# A nanobody against an ArsR/SmtB family transcription factor

One arginine stands out on this target, an ArsR/SmtB family transcription factor from Paenibacillus, because the starting nanobody meets it with the backbone of its CDR3 loop. The structures and binding outcomes described here all come from computation, and none has been measured in an assay.

Target sequence: MRTLFHPKIEDIQLTMVFHALSDPTRLDMVRGMLLDPLFNCSARYPNIPKSTRSHHLRILRESGLVLVEPVGTSQSVSIRREELDSRFPGLLDTITNTINPI

Starting nanobody: QVQLVESGGRLVQTGGSLRLSCAASGDTSSIFATGWFRQAPGKEREFVAAISSSGGYSYYADSVAGRFTISRDNAKNTVALQMNSLKPEDTAIYYCAAPLRSSPGNEYDYWGQGTQVTVSS

Folding the sequences together gives this model.
Amino acid sequence: MRTLFHPKIEDIQLTMVFHALSDPTRLDMVRGMLLDPLFNCSARYPNIPKSTRSHHLRILRESGLVLVEPVGTSQSVSIRREELDSRFPGLLDTITNTINPI
Amino acid sequence: QVQLVESGGRLVQTGGSLRLSCAASGDTSSIFATGWFRQAPGKEREFVAAISSSGGYSYYADSVAGRFTISRDNAKNTVALQMNSLKPEDTAIYYCAAPLRSSPGNEYDYWGQGTQVTVSS
Repeated sequence: MRTLFHPKIEDIQLTMVFHALSDPTRLDMVRGMLLDPLFNCSARYPNIPKSTRSHHLRILRESGLVLVEPVGTSQSVSIRREELDSRFPGLLDTITNTINPI
Repeated sequence: QVQLVESGGRLVQTGGSLRLSCAASGDTSSIFATGWFRQAPGKEREFVAAISSSGGYSYYADSVAGRFTISRDNAKNTVALQMNSLKPEDTAIYYCAAPLRSSPGNEYDYWGQGTQVTVSS
């Protein structure tokens, strides 16, 4: 059984985080995960192909922003909030409190 | 030690509008966001909308996007949900909730008592 790679908290680099957030879909995913406890990627983005959604989640996971865990035959997706707040104080607040221009 | 009190729920006609309010008191600097949830009889509770603590970002469930607007009045420490173009399926008890900054994950820790919204046809 393969385990998914998640960087250790001390190995998370701010440049990797910024790279992961440089895409509007990934930024929206992170915001949704932070604000909606019932967030479901396939339900939220039904018009995005499954392979593309998986690609986005992999980038978020490998940056250290997102934890992906197996739960039975499914996956649980959540923000590594406590670790990220410890390592990068104010980062998640900025992500959720910055107004997106139209 | 945060208390949330909803107000404004009532009976309205289909197509009508209604504004709910959530007043927060206590250690409000400890909350990360304020959200609205709803639960219709016989259904699971569902997320409606949330706004960040500064009011900079709002997030909506697909079922209400374009019809509902969440806003924050930082001077009064209140969060409002403006509900337009109401439909019978919007009938539910609406709960205000808030997650703590210190809590792990994305759990909402504090909940109000709820306010009933009924949309008649």

Residues are numbered sequentially along each chain, without an antibody numbering scheme. The arginine is the target's Arg81. The site also includes Leu34, Leu35 and Pro37, a polar stretch containing Asp93, Thr96 and Asn97, and the charged Asp28, Arg31 and Arg44. Each round modifies the reference, meaning the best design so far, and is compared with it.

## CDR3 and CDR1 beside the target's Arg81

Round 1 makes the change P99K in CDR3, where the binder's proline has no stable contact with the target. The variant is predicted to associate more readily and becomes the reference. Lys99 hydrogen-bonds to the backbone of the target's Leu34 and lies against Arg81, despite their shared positive charge. The gain may come from these contacts or from releasing the constraint that proline places on the loop.

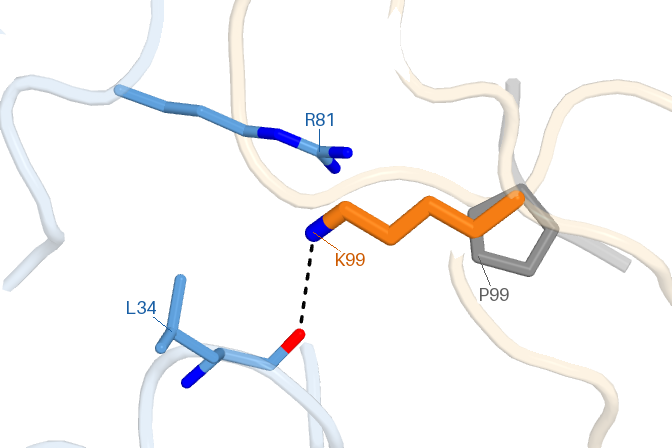
P99K beside the target's Leu34 and Arg81, with the old side chain in gray, the new one in orange and target residues in blue. Throughout, dashed lines are the polar contacts of just the one model drawn; only those that persist from model to model count as bonds in the text.

Round 2 tries K99I, removing the lysine that contacts the target's Leu34 and Arg81. The modelled hold is neither tighter nor looser, so lysine stays. Isoleucine still rests against Arg81 but cannot make the side-chain hydrogen bond. Either that bond matters little, or relief from charge repulsion offsets its loss.

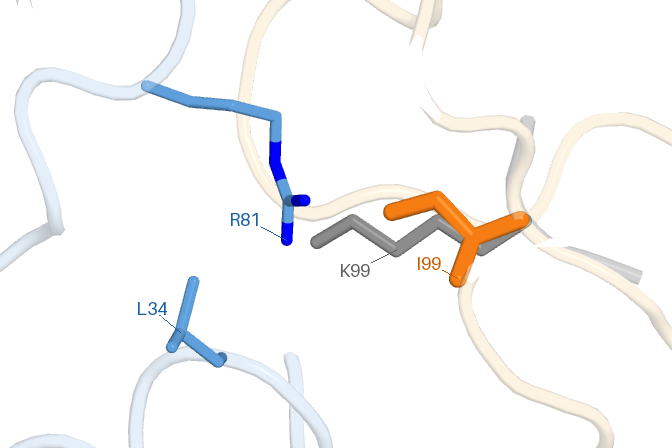
K99I with the target's Leu34 and Arg81.

Round 3 introduces F32M in CDR1, whose phenylalanine nestles among the target's Leu34, Arg81, Leu92, Asp93 and Thr96. In terms of predicted binding, this is a step backward, and it is dropped. Methionine retains only the Arg81 contact, and the binder's Lys99 loses its bond to Leu34. A flexible chain probably fills this broad space less well than a flat ring.

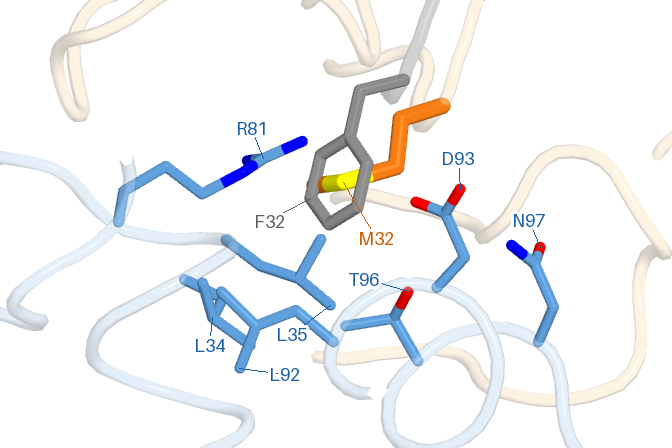
F32M among target residues including Leu34, Arg81, Leu92, Asp93 and Thr96.

## CDR2 between the target's Arg31 and Asn97

Round 4 tests Y57F. The binder's Tyr57 hydrogen-bonds to the target's Asp28, lies against Arg31, Leu35 and Thr96, and shares a backbone hydrogen bond with Thr96. The computed verdict is unfavorable, and tyrosine stays. Phenylalanine preserves the packing but loses the hydrogen bonds, suggesting that a ring here benefits from a hydroxyl anchored to Asp28.

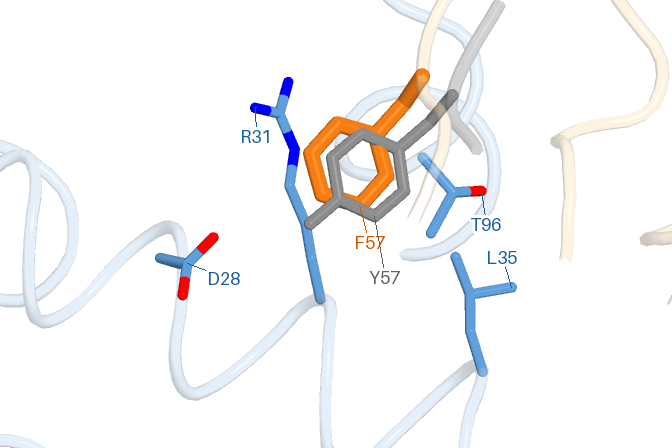
Y57F with the target's Asp28, Arg31, Leu35 and Thr96.

Round 5 replaces the same tyrosine, with its links to the target's Asp28 and Leu35, through Y57Q. The modelled interface is plausibly less stable, so the reference stands. Glutamine hydrogen-bonds to Arg31 and keeps the Thr96 contacts, but reaches neither Asp28 nor Leu35. The new bond apparently does not repay those losses.

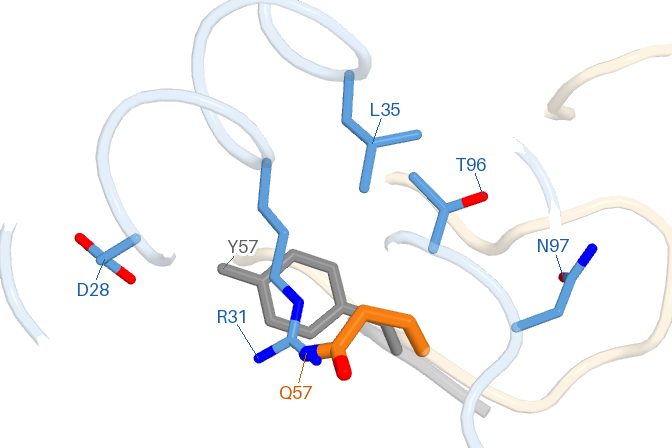
Y57Q near the target's Asp28, Arg31, Leu35 and Thr96.

Round 6 makes G56A at a binder glycine that only grazes the target from Thr96 to Asn100. The predicted outlook is positive, and the change is carried forward. Alanine contacts the target's Asn97 and Ile99, while the binder's Ala33 settles against Leu35. A methyl group may fill a small gap while making the loop less mobile.

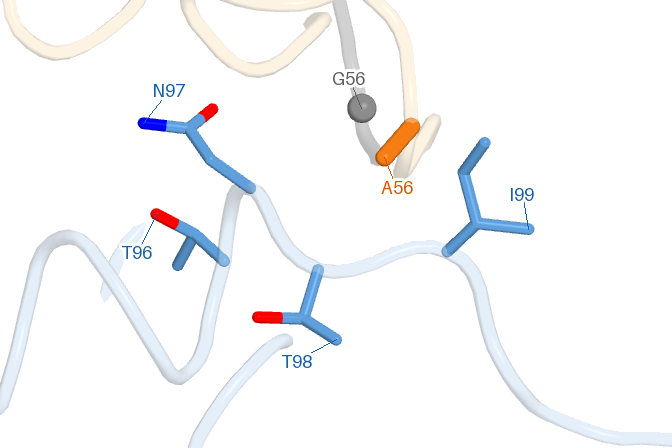
G56A beside the target's Thr96, Asn97, Thr98 and Ile99.

Round 7 applies Y57G, removing the ring that now contacts the target's Asp28, Arg31 and Leu35. The variant is predicted to associate more readily and becomes the reference. Glycine itself makes little contact, but the binder's Ser58 backbone now hydrogen-bonds to Arg31, and Tyr59 leans against that arginine. Phenylalanine and glutamine sacrifice tyrosine's contacts while still occupying space. Having no side chain at all may let the loop settle differently.

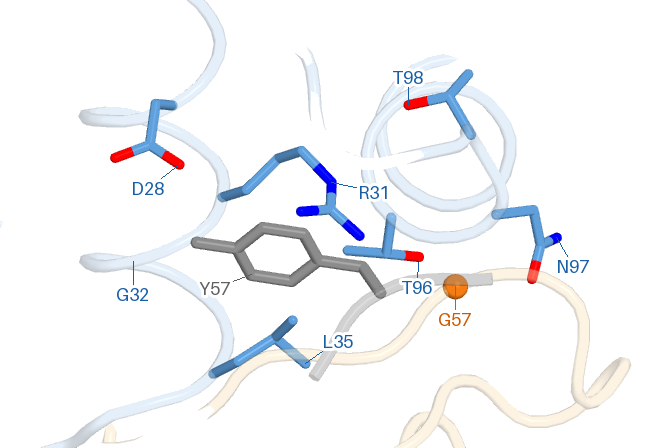
Y57G with surrounding target residues including Asp28, Arg31, Leu35 and Thr96.

Round 8 tries G57L at this glycine, which sits loosely beside the target's Arg31 and Thr96 to Thr98. The predicted hold is much looser, and glycine stays. Leucine packs against Arg31, Leu35 and Thr96, but the bond from the binder's Ser58 to Arg31 disappears. Its bulk probably displaces the loop from its preferred position.

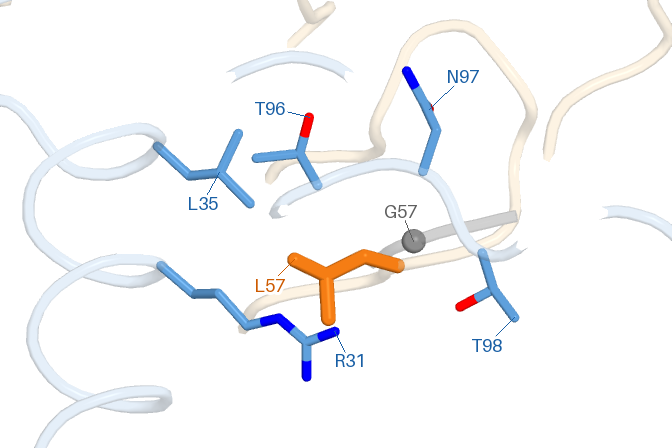
G57L with the target's Arg31, Leu35, Thr96, Asn97 and Thr98.

## The loops around the target's Asn97 and Leu34

Round 9 combines S54G/K99Q. The binder's Ser54 hydrogen-bonds to the target's Asn97, and Lys99 lies against the like-charged Arg81. For predicted binding, the pair improves on the reference, and both changes are kept. Gly54 hardly reaches Asn97, but the backbones of the binder's Gly55 and Ala56 now bond to it. Gln99 hydrogen-bonds to Arg81 and the Leu34 backbone without charge repulsion. Either change could be responsible, since neither is tested alone.

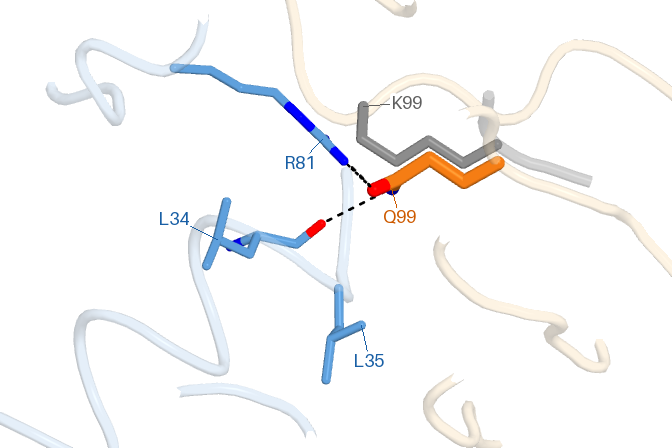
K99Q with the target's Leu34, Leu35 and Arg81.

Round 10 tests A56T, where the binder's alanine touches the target's Asn97 and bonds to it through the backbone. The computed verdict is neutral, and alanine remains. Threonine hydrogen-bonds to the Asn97 backbone, while the binder's Gly55 loses its bond to that residue. This looks like an even exchange.

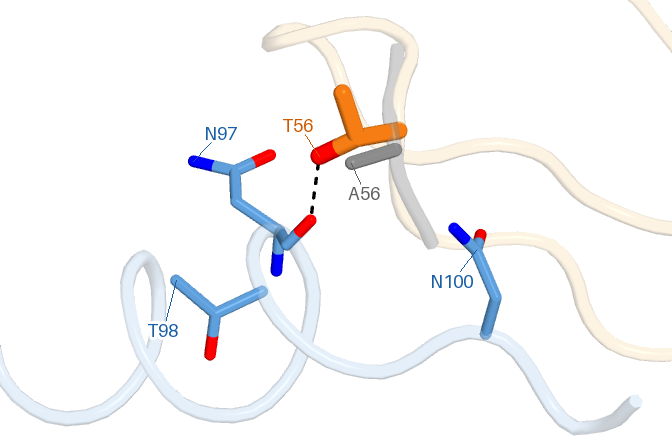
A56T near the target's Asn97, Thr98 and Asn100.

Round 11 introduces A33P in CDR1, where alanine just brushes the target's Leu35. The modelled interface is plausibly far less stable, and the change is discarded. Proline packs against Leu35, but the binder's Tyr108 no longer does. That swap hardly explains so large a loss; proline may also strain the backbone next to the binder's Phe32.

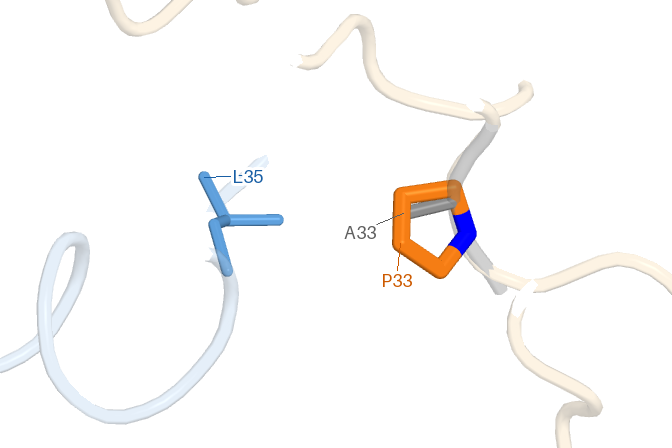
A33P beside the target's Leu35.

Round 12 pairs S52A/N106E. The binder's Ser52 touches the target's Thr96 and hydrogen-bonds to Asn97, while Asn106 bonds to the Met33 backbone and touches Leu34 and Pro37. The predicted outlook is strongly negative, and neither change is kept. No reliable bound arrangement emerges, so there are no new contacts to interpret. Alanine lacks serine's hydroxyl, and glutamate cannot donate a hydrogen bond as asparagine does, but their effects cannot be separated.

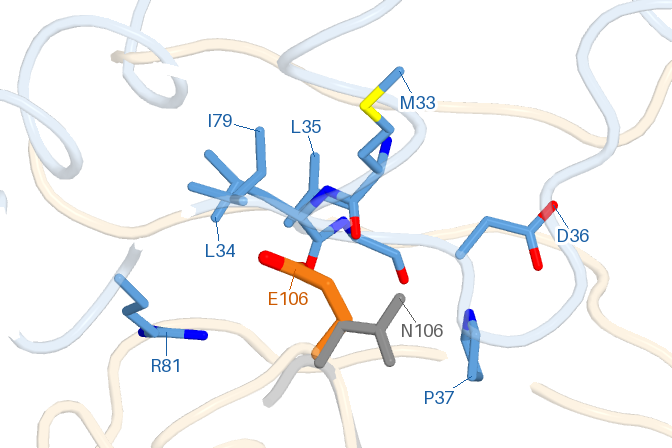
N106E overlaid on the reference pose, near target residues including Met33, Leu34, Pro37 and Arg81.

## CDR2 and CDR3 around the target's Leu35

Round 13 makes G57D at the binder glycine lying lightly beside the target's Arg31 and Thr96 to Thr98. The variant is predicted to associate far less readily, so glycine stays. Aspartate forms a salt bridge with Arg31 and hydrogen bonds to Asn97 and Thr98, yet the binder's Gly55 and Ala56 lose their backbone bonds to Asn97. As with leucine, attractive local contacts seem to come at the expense of the loop's overall fit.

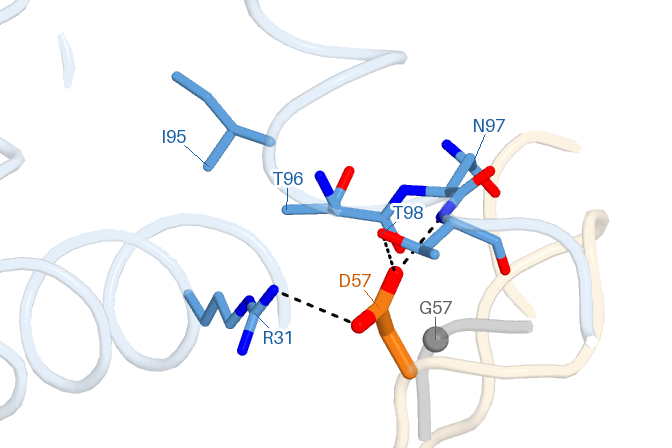
G57D with target residues including Arg31, Thr96, Asn97 and Thr98.

Round 14 tries A50R in CDR2, where the binder's alanine rests on the target's Leu35. The predicted hold is much looser, and the change is rejected. The model cannot place this variant on the target with confidence. A long, charged side chain probably finds neither room nor suitable surroundings against the leucine.

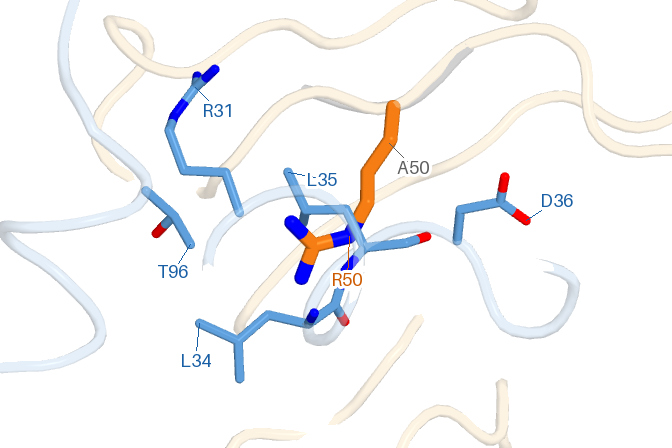
A50R overlaid on the reference pose, with target residues including Arg31, Leu35 and Asp36.

Round 15 tests Q99L, removing the binder's hydrogen bonds from this position to the target's Arg81 and Leu34 backbone. In predicted binding it is neither a gain nor a loss, and glutamine stays. Leucine makes only glancing contact with either residue, while the binder's Pro104 gains contact with the target's Glu82. Together with K99I, this suggests that hydrogen bonding here is dispensable and that the first round's gain may owe more to removing proline.

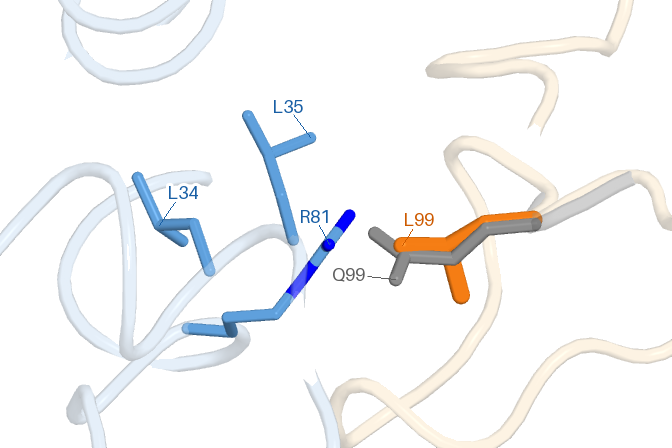
Q99L with the target's Leu34, Leu35 and Arg81.

Round 16 introduces S52R, replacing the serine that touches the target's Thr96 and bonds to Asn97. The computed verdict is neutral, so serine remains. Arginine forms a salt bridge with the target's Asp93 and a hydrogen bond to Thr96. Meanwhile the binder's Phe32 loses contact with Leu92 and Asp93, and Ala50 with Leu35. The polar gains and packing losses appear to cancel.

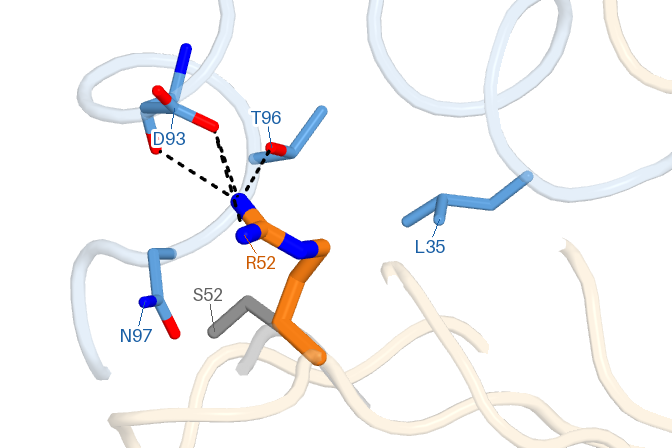
S52R with the target's Leu35, Asp93, Thr96 and Asn97.

Round 17 makes Y108F in CDR3. This tyrosine hydrogen-bonds to the backbone of the target's Leu35 and packs against Leu35 and Pro37. The modelled interface is plausibly much less stable, and tyrosine is retained. Phenylalanine keeps only the Pro37 contact, and over in CDR2 the binder's Gly55 and Ala56 lose their bonds to Asn97. Since only a hydroxyl is removed, that group probably helps position the binder as a whole.

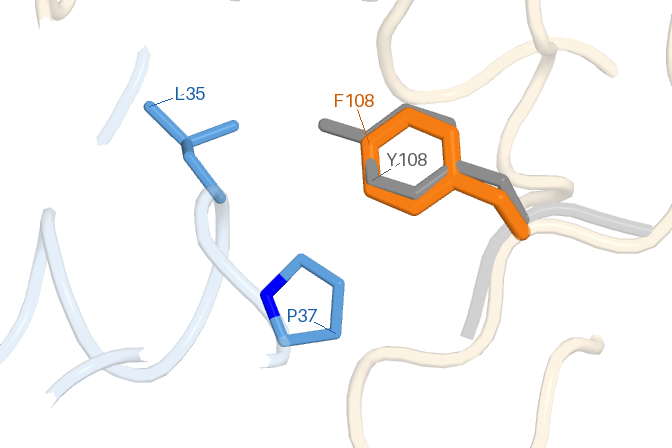
Y108F beside the target's Leu35 and Pro37.

## The target's Thr96, Arg31 and Arg81

Round 18 combines F32Y/G57H. The binder's Phe32 packs against the target's Arg81, Leu92, Asp93 and Thr96, while Gly57 only skims Arg31 and Thr96 to Thr98. The predicted outlook is strongly negative, and the pair is dropped. Tyr32 adds hydrogen bonds to Thr96 and the Leu92 backbone, and His57 bonds to Arg31, but the binder's Gly55 and Ala56 let go of Asn97. The result resembles the other replacements of Gly57, although a cost from Tyr32 cannot be excluded.

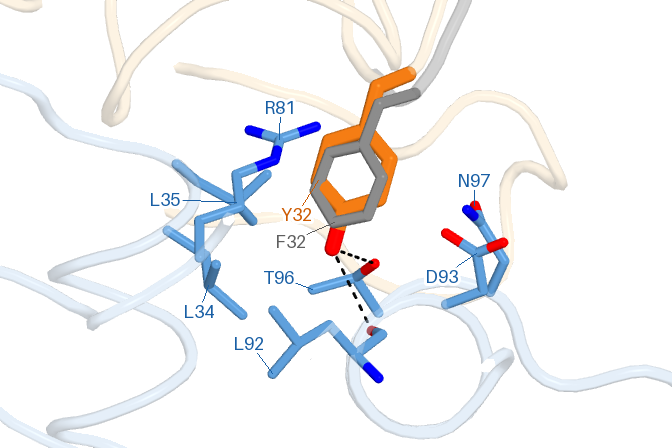
F32Y among target residues including Arg81, Leu92, Asp93 and Thr96.

Round 19 pairs S58A/Q99I. The binder's Ser58 bonds through its backbone to the target's Arg31, and Gln99 bonds to Leu34 and Arg81. The variant is predicted to associate less readily, so the reference stands. Ala58 preserves the backbone bond, Ile99 makes little contact, and the binder's Tyr108 stops packing against Leu35. Isoleucine at position 99 accompanies that same lost contact in round 2 with no clear penalty, so the contacts do not reveal which change is responsible.

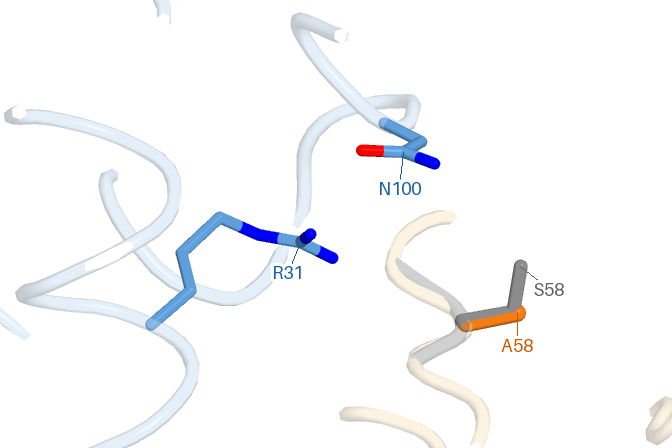
S58A with the target's Arg31 and Asn100.

## What the site asks of a binder

The best design overall comes from round 9 and differs from the start by S54G/G56A/Y57G/P99Q. It is predicted to bind far better than the starting nanobody, with a confidently modelled interface.

Final nanobody: QVQLVESGGRLVQTGGSLRLSCAASGDTSSIFATGWFRQAPGKEREFVAAISSGGAGSYYADSVAGRFTISRDNAKNTVALQMNSLKPEDTAIYYCAAQLRSSPGNEYDYWGQGTQVTVSS

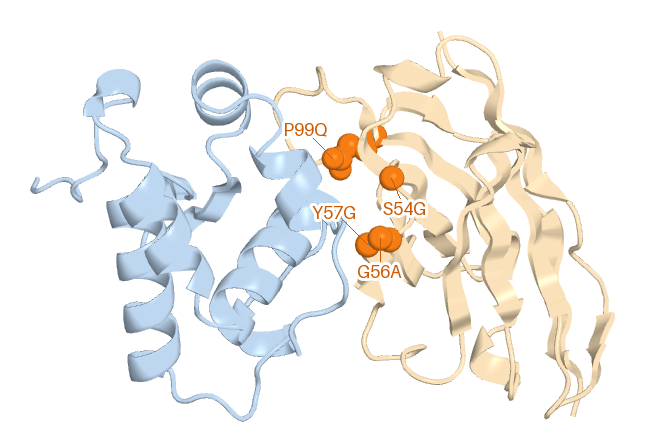
The final complex, with the target in pale blue, the binder in pale orange and side chains that differ from the start as orange spheres.

The predictions favor a binder that surrounds the target's Leu35 with a small residue at position 50 and tyrosines at 59 and 108, the latter bonding through its hydroxyl to the target backbone. They favor phenylalanine over methionine at binder position 32, against the target's Arg81, Leu92, Asp93 and Thr96. In CDR2, they favor alanine or threonine at 56 and glycine at 57, with the loop's backbone meeting the target's Asn97 and Arg31. Binder position 99 accepts polar or aliphatic side chains, and 52 accepts serine or arginine.

Other contacts persist from the start but are not tested individually. The binder's Asn106 bonds to the target's Met33 backbone, Arg101 pairs with Asp93, Asp62 pairs with Arg44, and the framework residues Phe37 and Phe47 rest on Pro37 and Asp36, respectively.

The predictions argue against proline at binder positions 33 and 99, arginine at 50, losing the hydroxyl at 108, and refilling position 57 with a side chain. On this surface, they favor a new contact only when the surrounding loops still fit.